The binder covers a surface of a DUF3164 family protein that combines an alanine-rich helical face, edged with lysines, and loops bearing both hydrophobic and charged side chains. It is a helical minibinder of 89 residues. All structures and binding effects here are model predictions, not experimental findings.

Target sequence: MANIIISKKSIVEAASIVSDELREKADLATQTYNEHYKNGTHTKADKANMQAATTKLAYFINNVVNAVEDEKLCSVFYYAIKASKQAPEVFFRDAMTNSYSLEKLVYLVKSIKSGKCTYSVADMSGSRVFALIDMINDEIDTFTNGAVFDLMNEAKKACEIKLDAGYTQANQLINLCERLGLVEKVKGAGSAKAGTQQYRFIKNDFYNYLADAFKA

Starting binder: MSEKQKEVLEYLAKLVRKFGQGEATDSEVDDIGSLVKSILEKGIEDEAMDYLKSLLDDEDYKSLAKLFEALKKDDDLTVLEIREILFNN

Folding the sequences together gives this model.
């Protein structure tokens, strides 16, 4: 195992590196749109690509770069990165390819100071991470992806609009938890029927940090 | 419509306005698509669009109406496809 140094300084530096990479992508997409616009050859796809790149950059700056400057917000990234066993810049690059996962982590960061993590229609994807915190607070040892879906569904019933057609959001939360070493798949259990894949919690340092930070 | 449904429609209007300003993230665009699909599945699109008309300027309303028509035909659109549809020009 390579030696990976995780500190506030290395996290701040990694966030700066990844934001520069995102800025280069946003600048290129903007340049492409502007060049095509001047030539009369631009497409709706050019504009869509430019907006996707520029909003991704802004999101990362506002929710990662700015957040890691604060000691308490940075500590969430510290425990997550340490649990992932990745170098900080690798962790952030991977997070940017998995927007659903990043948004859930960011929602935990936003929620750490209040100590409350609840579903919000104003951040439907990110706030679904409430299901992780609820299961930790209820001291759940094992669960299925169907149980996570049900927990998320109960929260959205208050909105009176069905938001999820399937298990995508539940599986994305579980995938994040697997990468962070918080859960593991239970071998050979319940795989023939949808929603029956079993997982169990692993009480690592990040699990214990979350349990303490969001204690009911 | 219930007060909870109105809150969700107000959020949808907020996202559509944010998109019109070029500020909606991929996740926010995905939320727009998911909310439109939910409205269509519940069968309340006419009532919902009447309410949304009071919340959106003409251009944003037209963009959202295009998305409703597109998602009726194909409910499996990517985020980039949704962005393209929402561009009214």
């Amino acid at each position: 195992m390579a030696n990976i140094i995780i500190s506030k300084k290395s996290i701040v530096e990694a966030a700066s590196i990844v934001s520069d990479e995102l800025r280069e992508k946003a600048d290129l997409a903007t340049q492409t749109y502007n060049e095509h616009y001047k030539n009369g050859t631009h497409t709706k796809a050019d504009k869509a690509n430019m907006q996707a790149a520029t909003t991704k950059l802004a999101y990362f700056i506002n929710n990662v770069v700015n957040a890691v400057e604060d000691e308490k917000l940075c500590s969430v990234f510290y425990y997550a990165i340490k649990a992932s066993k990745q170098a900080p810049e690798v962790f952030f690059r991977d997070a940017m390819t998995n927007s659903y996962s990043l948004e859930k982590l960011v929602y935990l960061v936003k929620s750490i100071k209040s100590g409350k993590c609840t579903y919000s229609v104003a951040d439907m994807s990110g706030s679904r991470v409430f299901a992780l915190i609820d299961m930790i607070n209820d001291e759940i040892d094992t669960f299925t992806n169907g149980a996570v879906f049900d927990l998320m569904n109960e929260a959205k019933k208050a909105c009176e609009i069905k938001l999820d057609a399937g298990y995508t959001q539940a599986n994305q939360l579980i995938n994040l938890c697997e990468r962070l070493g918080l859960v593991e798949k239970v071998k050979g259990a319940g795989s023939a029927k949808a929603g029956t894949q079993q997982y169990r919690f692993i009480k690592n340092d990040f699990y214990n940090y979350l349990a303490d930070a969001f204690k009911a | 419509m219930s007060e909870k449904q109105k809150e969700v429609l107000e959020y949808l209007a907020k996202l559509v306005r944010k998109f019109g300003q070029g500020e909606a993230t991929d996740s926010e665009v995905d939320d727009i698509g998911s909310l439109v699909k939910s409205i269509l599945e519940k069968g309340i699109e006419d009532e919902a669009m009447d309410y949304l008309k009071s919340l959106l300027d003409d251009e944003d309303y037209k963009s959202l109406a295009k998305l409703f028509e597109a998602l009726k035909k194909d409910d499996d659109l990517t985020v980039l496809e949704i962005r393209e549809i929402l561009f009214n020009n």

Each trial mutates the template, meaning the best design so far. Mutations are always in the binder, and the residues it contacts always belong to the target.

## Trial 1: Y11N+R83V

Y11 lies against target V121 and A122, hydrogen-bonding to the latter's backbone, while R83 rests on A48, Q51 and A52. Is Y11N+R83V worth pursuing for binding?

Result: No, predicted binding is far worse. The binder docks differently, with N11 touching A122 and bonding to the V121 backbone, and V83 disengaged. Lost reach at either position may be responsible.

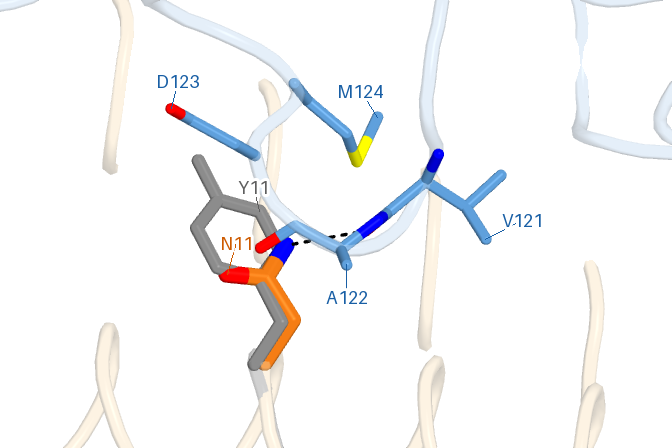
Y11N, old binder overlaid on the new pose, with the old side chain gray, the new orange, and target V121, A122, D123 and M124 blue. Each close-up shows one of several predicted models, with close polar atoms joined by dashes; the text goes by what most predictions agree on, which may be fewer bonds.

## Trial 2: F19S+L35R

F19 grazes target Q51, and L35 sits against M124. Hypothetically, would F19S+L35R make binding worse or better?

Result: Far worse, in the prediction, and the binder cannot be placed reliably. A charge beside hydrophobic M124 could be costly, as could removing an aromatic ring that may support the fold.

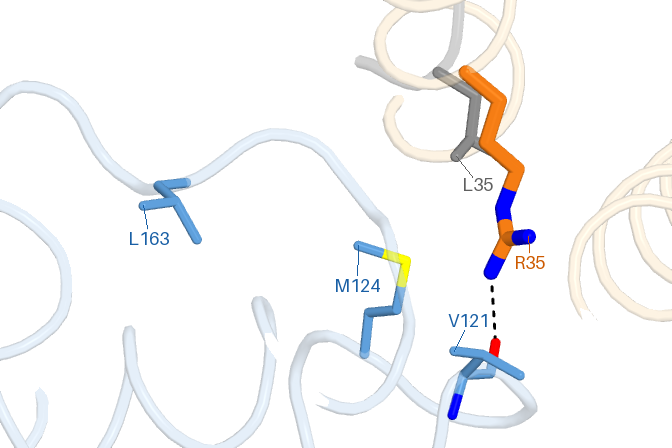
L35R with target V121, M124 and L163.

## Trial 3: E41D+F87L

E41 touches target K162, while F87 spans K44, K47, A48 and Q51. Would E41D+F87L bind more weakly than the template, or more strongly?

Result: More strongly, the model predicts, and this becomes the template. L87 fits against K44, K47 and A48, its backbone hydrogen-bonding to K44. D41 has no lasting partner, and binder K42 gains I161. Leucine may let its loop settle better, though neither mutation is tested alone.

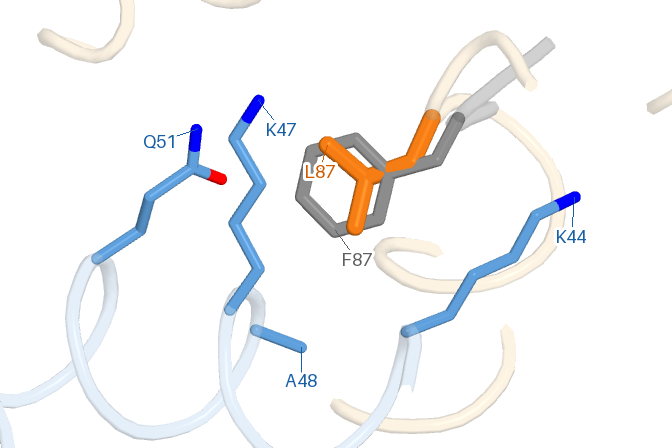
F87L with target K44, K47, A48 and Q51.

## Trial 4: L87H

L87 contacts target K44, K47 and A48. True or false: L87H changes binding very little?

Result: False; predicted binding deteriorates sharply. H87 keeps K47 and hydrogen-bonds to Q51 but gives up K44 and A48. Binder K42 also loses I161, and R83 loses Q51. These losses together may outweigh the new bond.

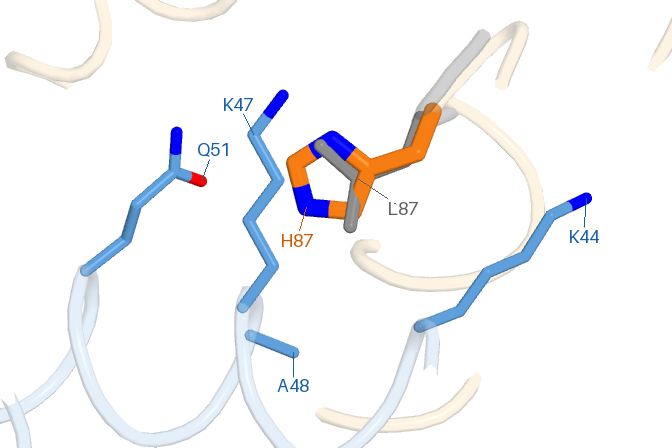
L87H with target K44, K47, A48 and Q51.

## Trial 5: D26N+L35P

In the binder's second helix, D26 brushes target A52, T55 and K56, and L35 meets M124. Does D26N+L35P bind less well than the template?

Result: Yes, much less well, as modelled. The binder shifts, with N26 only skimming A52 and T55, and P35 scarcely reaching M124. Proline's tendency to break helices is a plausible cause.

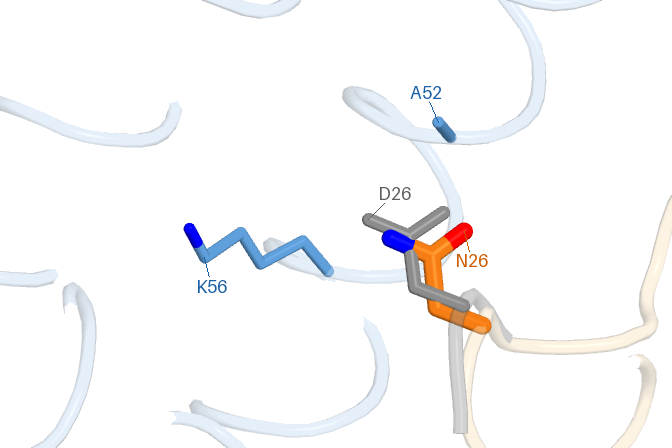
D26N with target A52 and K56.

## Trial 6: E23Y

E23, in a binder loop, lightly touches target T55. Does E23Y retain, exceed or fall short of the template's binding?

Result: It is predicted to fall far short. Y23 has the same faint contact, while binder Q5 loses E160 and R83 loses Q51. The local contacts do not explain so large a drop.

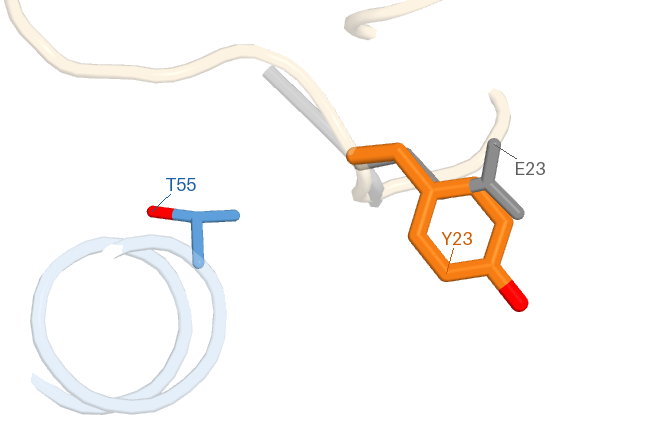
E23Y with target T55.

## Trial 7: V8I+L87A

V8 nestles against target C159 and I161, and L87 against K44, K47 and A48. Is V8I+L87A worth pursuing for binding?

Result: No, computed binding is much worse. I8 only grazes its partners, and A87 keeps just a trace of contact with K47. Isoleucine may fit awkwardly, alanine may be too small, or both.

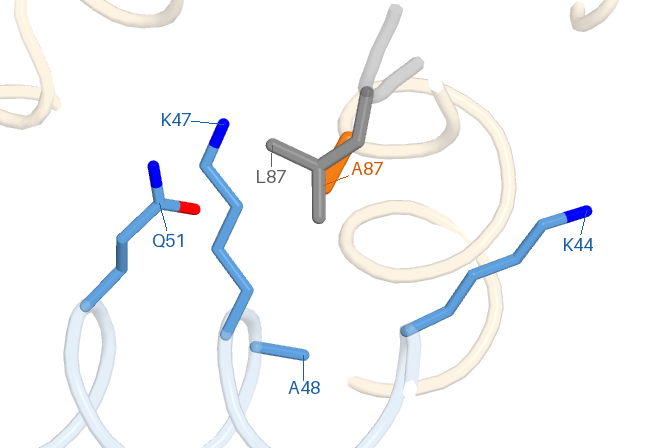
L87A with target K44, K47, A48 and Q51.

## Trial 8: K42Q+L87N

Binder K42 touches target E160 and I161, bonding to the E160 backbone; L87 covers K44, K47 and A48. Would K42Q+L87N make binding worse or better?

Result: Neither, by prediction, so the template stays. Q42 keeps I161, and N87 touches K47 and bonds to Q51. Histidine makes those same contacts and fares badly, so they cannot explain this outcome. New contacts from binder F19 to Q51 and S27 to Y100 may compensate.

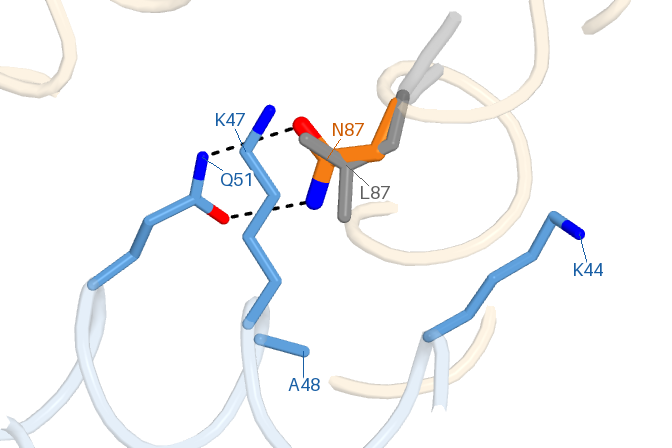
L87N with target K44, K47, A48 and Q51.

## Trial 9: R83M+E84D

On the binder's fifth helix, R83 meets target A48, Q51 and A52, and E84 meets K44 and A45. Would R83M+E84D bind more weakly or more strongly?

Result: Far more weakly, the model suggests. Both new residues lose hold of the target, and the binder shifts, also separating its V8 from I161 and S27 from E103. The shorter side chains may fail to brace it against the target helix.

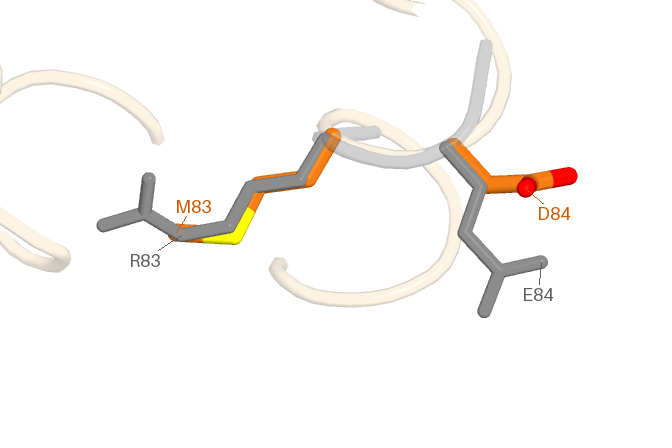
R83M+E84D, with the old binder overlaid on the new pose.

## Trial 10: D26Y

D26 sits at the edge of contact with target A52, T55 and K56. True or false: D26Y changes binding very little?

Result: False; modelled binding deteriorates. The binder adopts another pose, in which Y26 finds no consistent partner. The original arrangement may lack room for the ring.

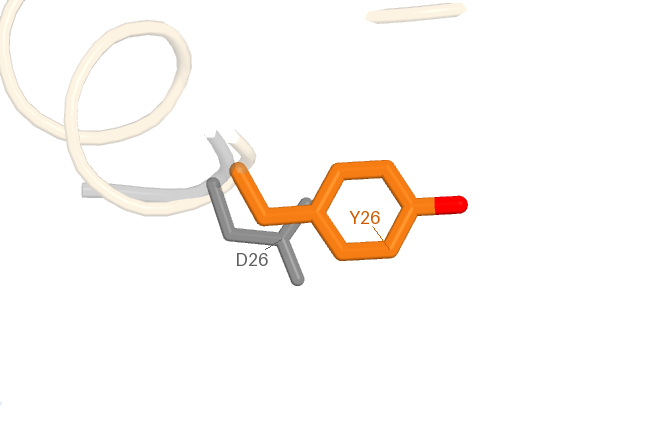
D26Y, with the old binder overlaid on the new pose.

## Trial 11: K42Y

Binder K42 lies along target E160 and I161 and bonds to the E160 backbone. Does K42Y bind less well than the template?

Result: No, about as well by prediction, and the template stays. Y42 merely brushes E160, while binder K4 gains a hydrogen bond to the A158 backbone. The original contacts appear replaceable.

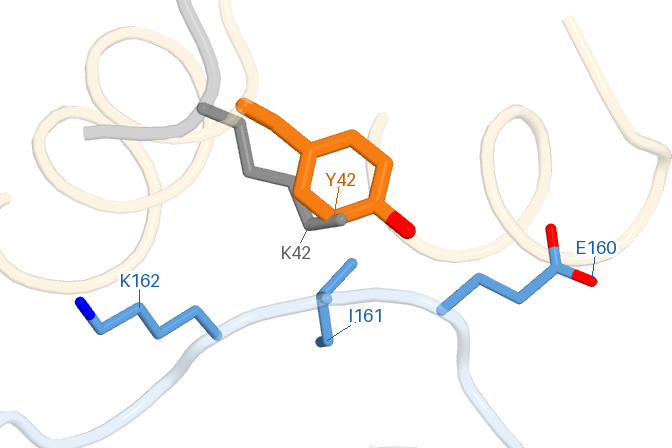
K42Y with target E160, I161 and K162.

## Trial 12: G22T+R83Y

Loop residue G22 skims target Q51 and T55, and R83 rests on A48, Q51 and A52. Does G22T+R83Y retain, exceed or fall short of the template's binding?

Result: It falls far short in the model, which finds no dependable placement. Threonine may strain a turn suited to glycine, or rigid tyrosine may fit poorly where flexible arginine lies.

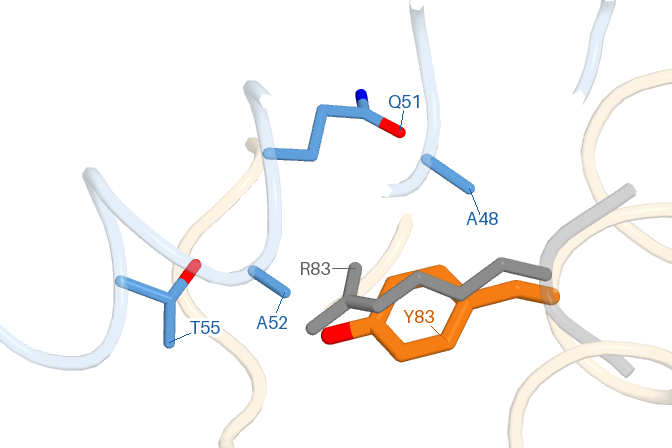
R83Y with target A48, Q51, A52 and T55.

## Trial 13: K4W+G22H

K4, in the first helix, touches target A158 and C159; G22 grazes Q51 and T55. Is K4W+G22H worth pursuing for binding?

Result: No, it is expected to bind far worse. W4 contacts V121, C159 and E160 and bonds to the C159 backbone, while H22 bonds to Q51. These gains leave the decline unexplained, though replacing glycine may again strain the loop.

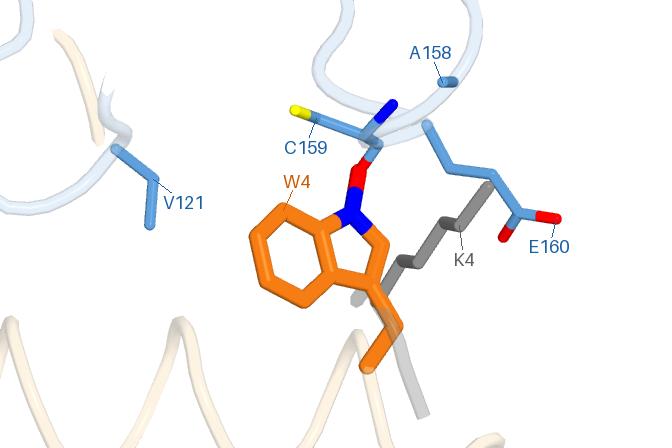
K4W with target V121, A158, C159 and E160.

## Trial 14: F19Y+K42D

F19 just reaches target Q51, and binder K42 engages E160 and I161. Hypothetically, would F19Y+K42D make binding worse or better?

Result: Worse, as computed. Y19 hydrogen-bonds to Q51, D42 switches to K162, and binder L87 loses A48. Since glutamine and tyrosine seem tolerated at 42, repulsion between aspartate and E160 is plausible, but F19Y could also contribute.

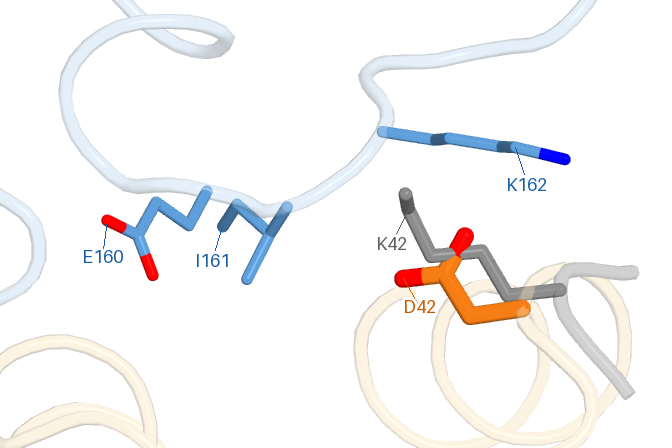
K42D with target E160, I161 and K162.

## Trial 15: L35I+N89Q

L35 leans on target M124, and the terminal N89 hydrogen-bonds to K44. Would L35I+N89Q bind more weakly or more strongly?

Result: Probably neither; predicted binding is roughly equal, and the template stays. I35 keeps M124, and Q89 touches K44 without the bond. A similarly sized hydrophobic side chain apparently suits the methionine equally well.

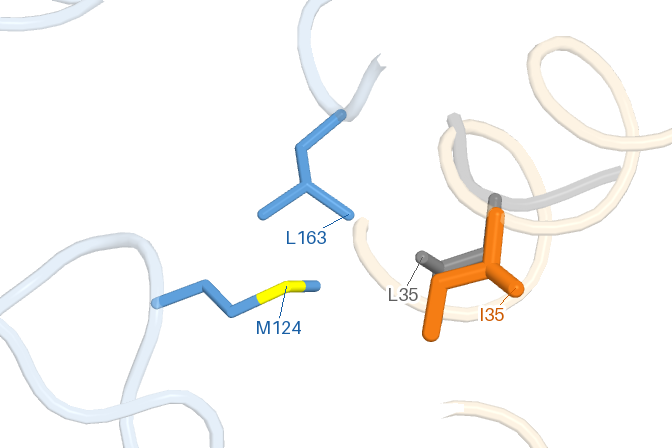
L35I with target M124 and L163.

## Trial 16: L80F

L80, on the fifth helix, touches target A48. True or false: L80F changes binding very little?

Result: False; predicted binding improves, and this becomes the template. F80 spreads across A45, A48 and N49, although some contacts lapse, including binder E84's with A45. The small alanines probably leave a shallow surface that a flat ring covers well.

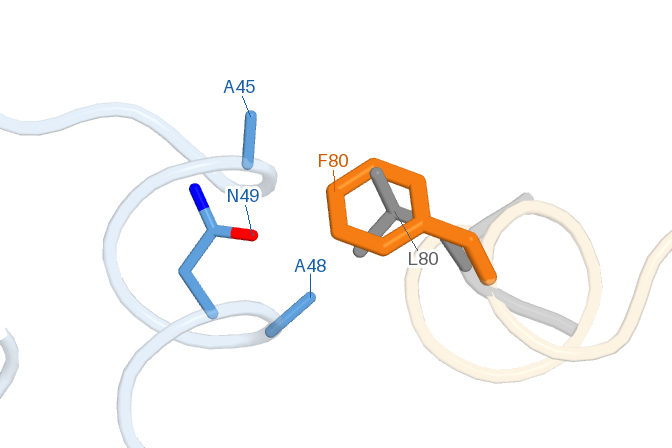
L80F with target A45, A48 and N49.

## Trial 17: K37D+E84I

K37, on the second helix, has no regular partner, and E84 touches target K44. Does K37D+E84I bind less well than the template?

Result: No, it is predicted to bind better and is carried forward. D37 forms a salt bridge with K162, and I84 contacts K44 and A45, though binder F80 loses N49. Charge pairing and hydrophobic packing may both help; their shares are unknown.

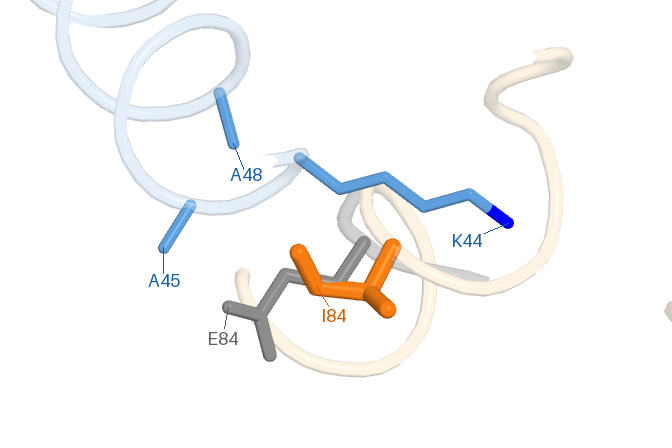
E84I with target K44, A45 and A48.

## Trial 18: T25S+L87R

Loop residue T25 rests against target T55 and Y59, and L87 against K44, K47 and A48. Does T25S+L87R retain, exceed or fall short of the template's binding?

Result: Its predicted binding falls far short. The binder sits differently, with neither new residue engaged. Arginine may be repelled by the target lysines, and serine lacks threonine's methyl group for packing.

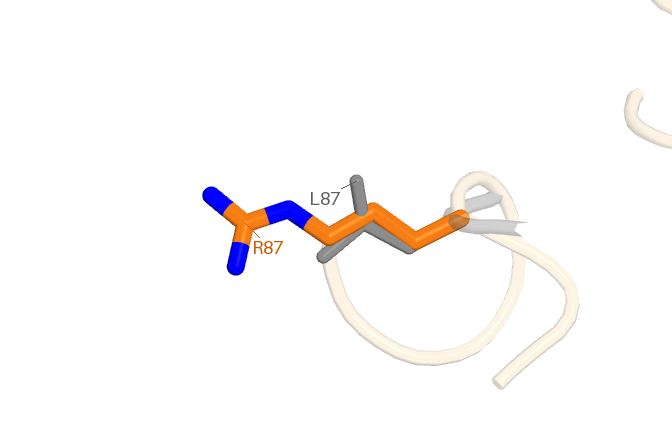
L87R, with the old binder overlaid on the new pose.

## What does this target want from a binder?

The best design comes from trial 17 and carries K37D+E41D+L80F+E84I+F87L. Its interface is confidently modelled, and its predicted binding is far better than the starting binder's.

Final binder: MSEKQKEVLEYLAKLVRKFGQGEATDSEVDDIGSLVDSILDKGIEDEAMDYLKSLLDDEDYKSLAKLFEALKKDDDLTVFEIRIILLNN

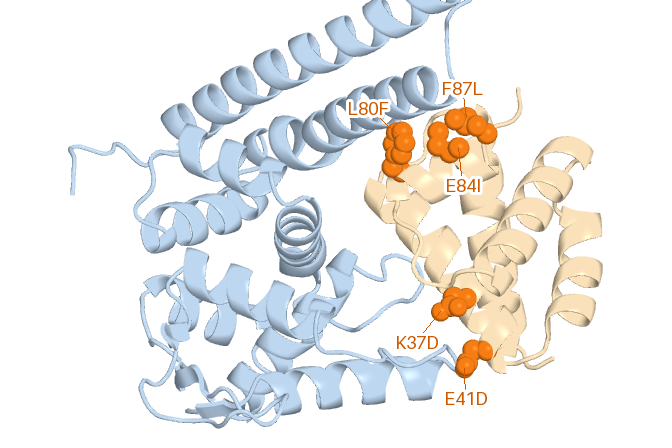
The final complex, with the target pale blue, the binder pale orange and side chains that differ from the start as orange spheres.

Against the target helix from K44 to A52, the predictions favor hydrophobic coverage by binder F80, I84 and L87, alongside the long R83. Only F80's benefit is isolated by a single mutation. At 87, histidine is strongly disfavored, although asparagine is tolerated together with K42Q.

At the target loops, the favored design keeps binder V8 and Y11 against the patch formed by V121, A122 and I161, and places an acidic D37 opposite K162. Leucine or isoleucine at binder position 35 suits M124, while position 42 accepts neutral replacements. Binder S27 and D30 hydrogen-bond to target E103 and Y100, but their importance is untested.

The predictions argue against tyrosine at binder positions 23 and 26, even though the original residues make little contact. On the less certain evidence of paired mutations, they also discourage replacing G22 or R83, putting proline or arginine at 35, and bringing like charges together at 42 or 87.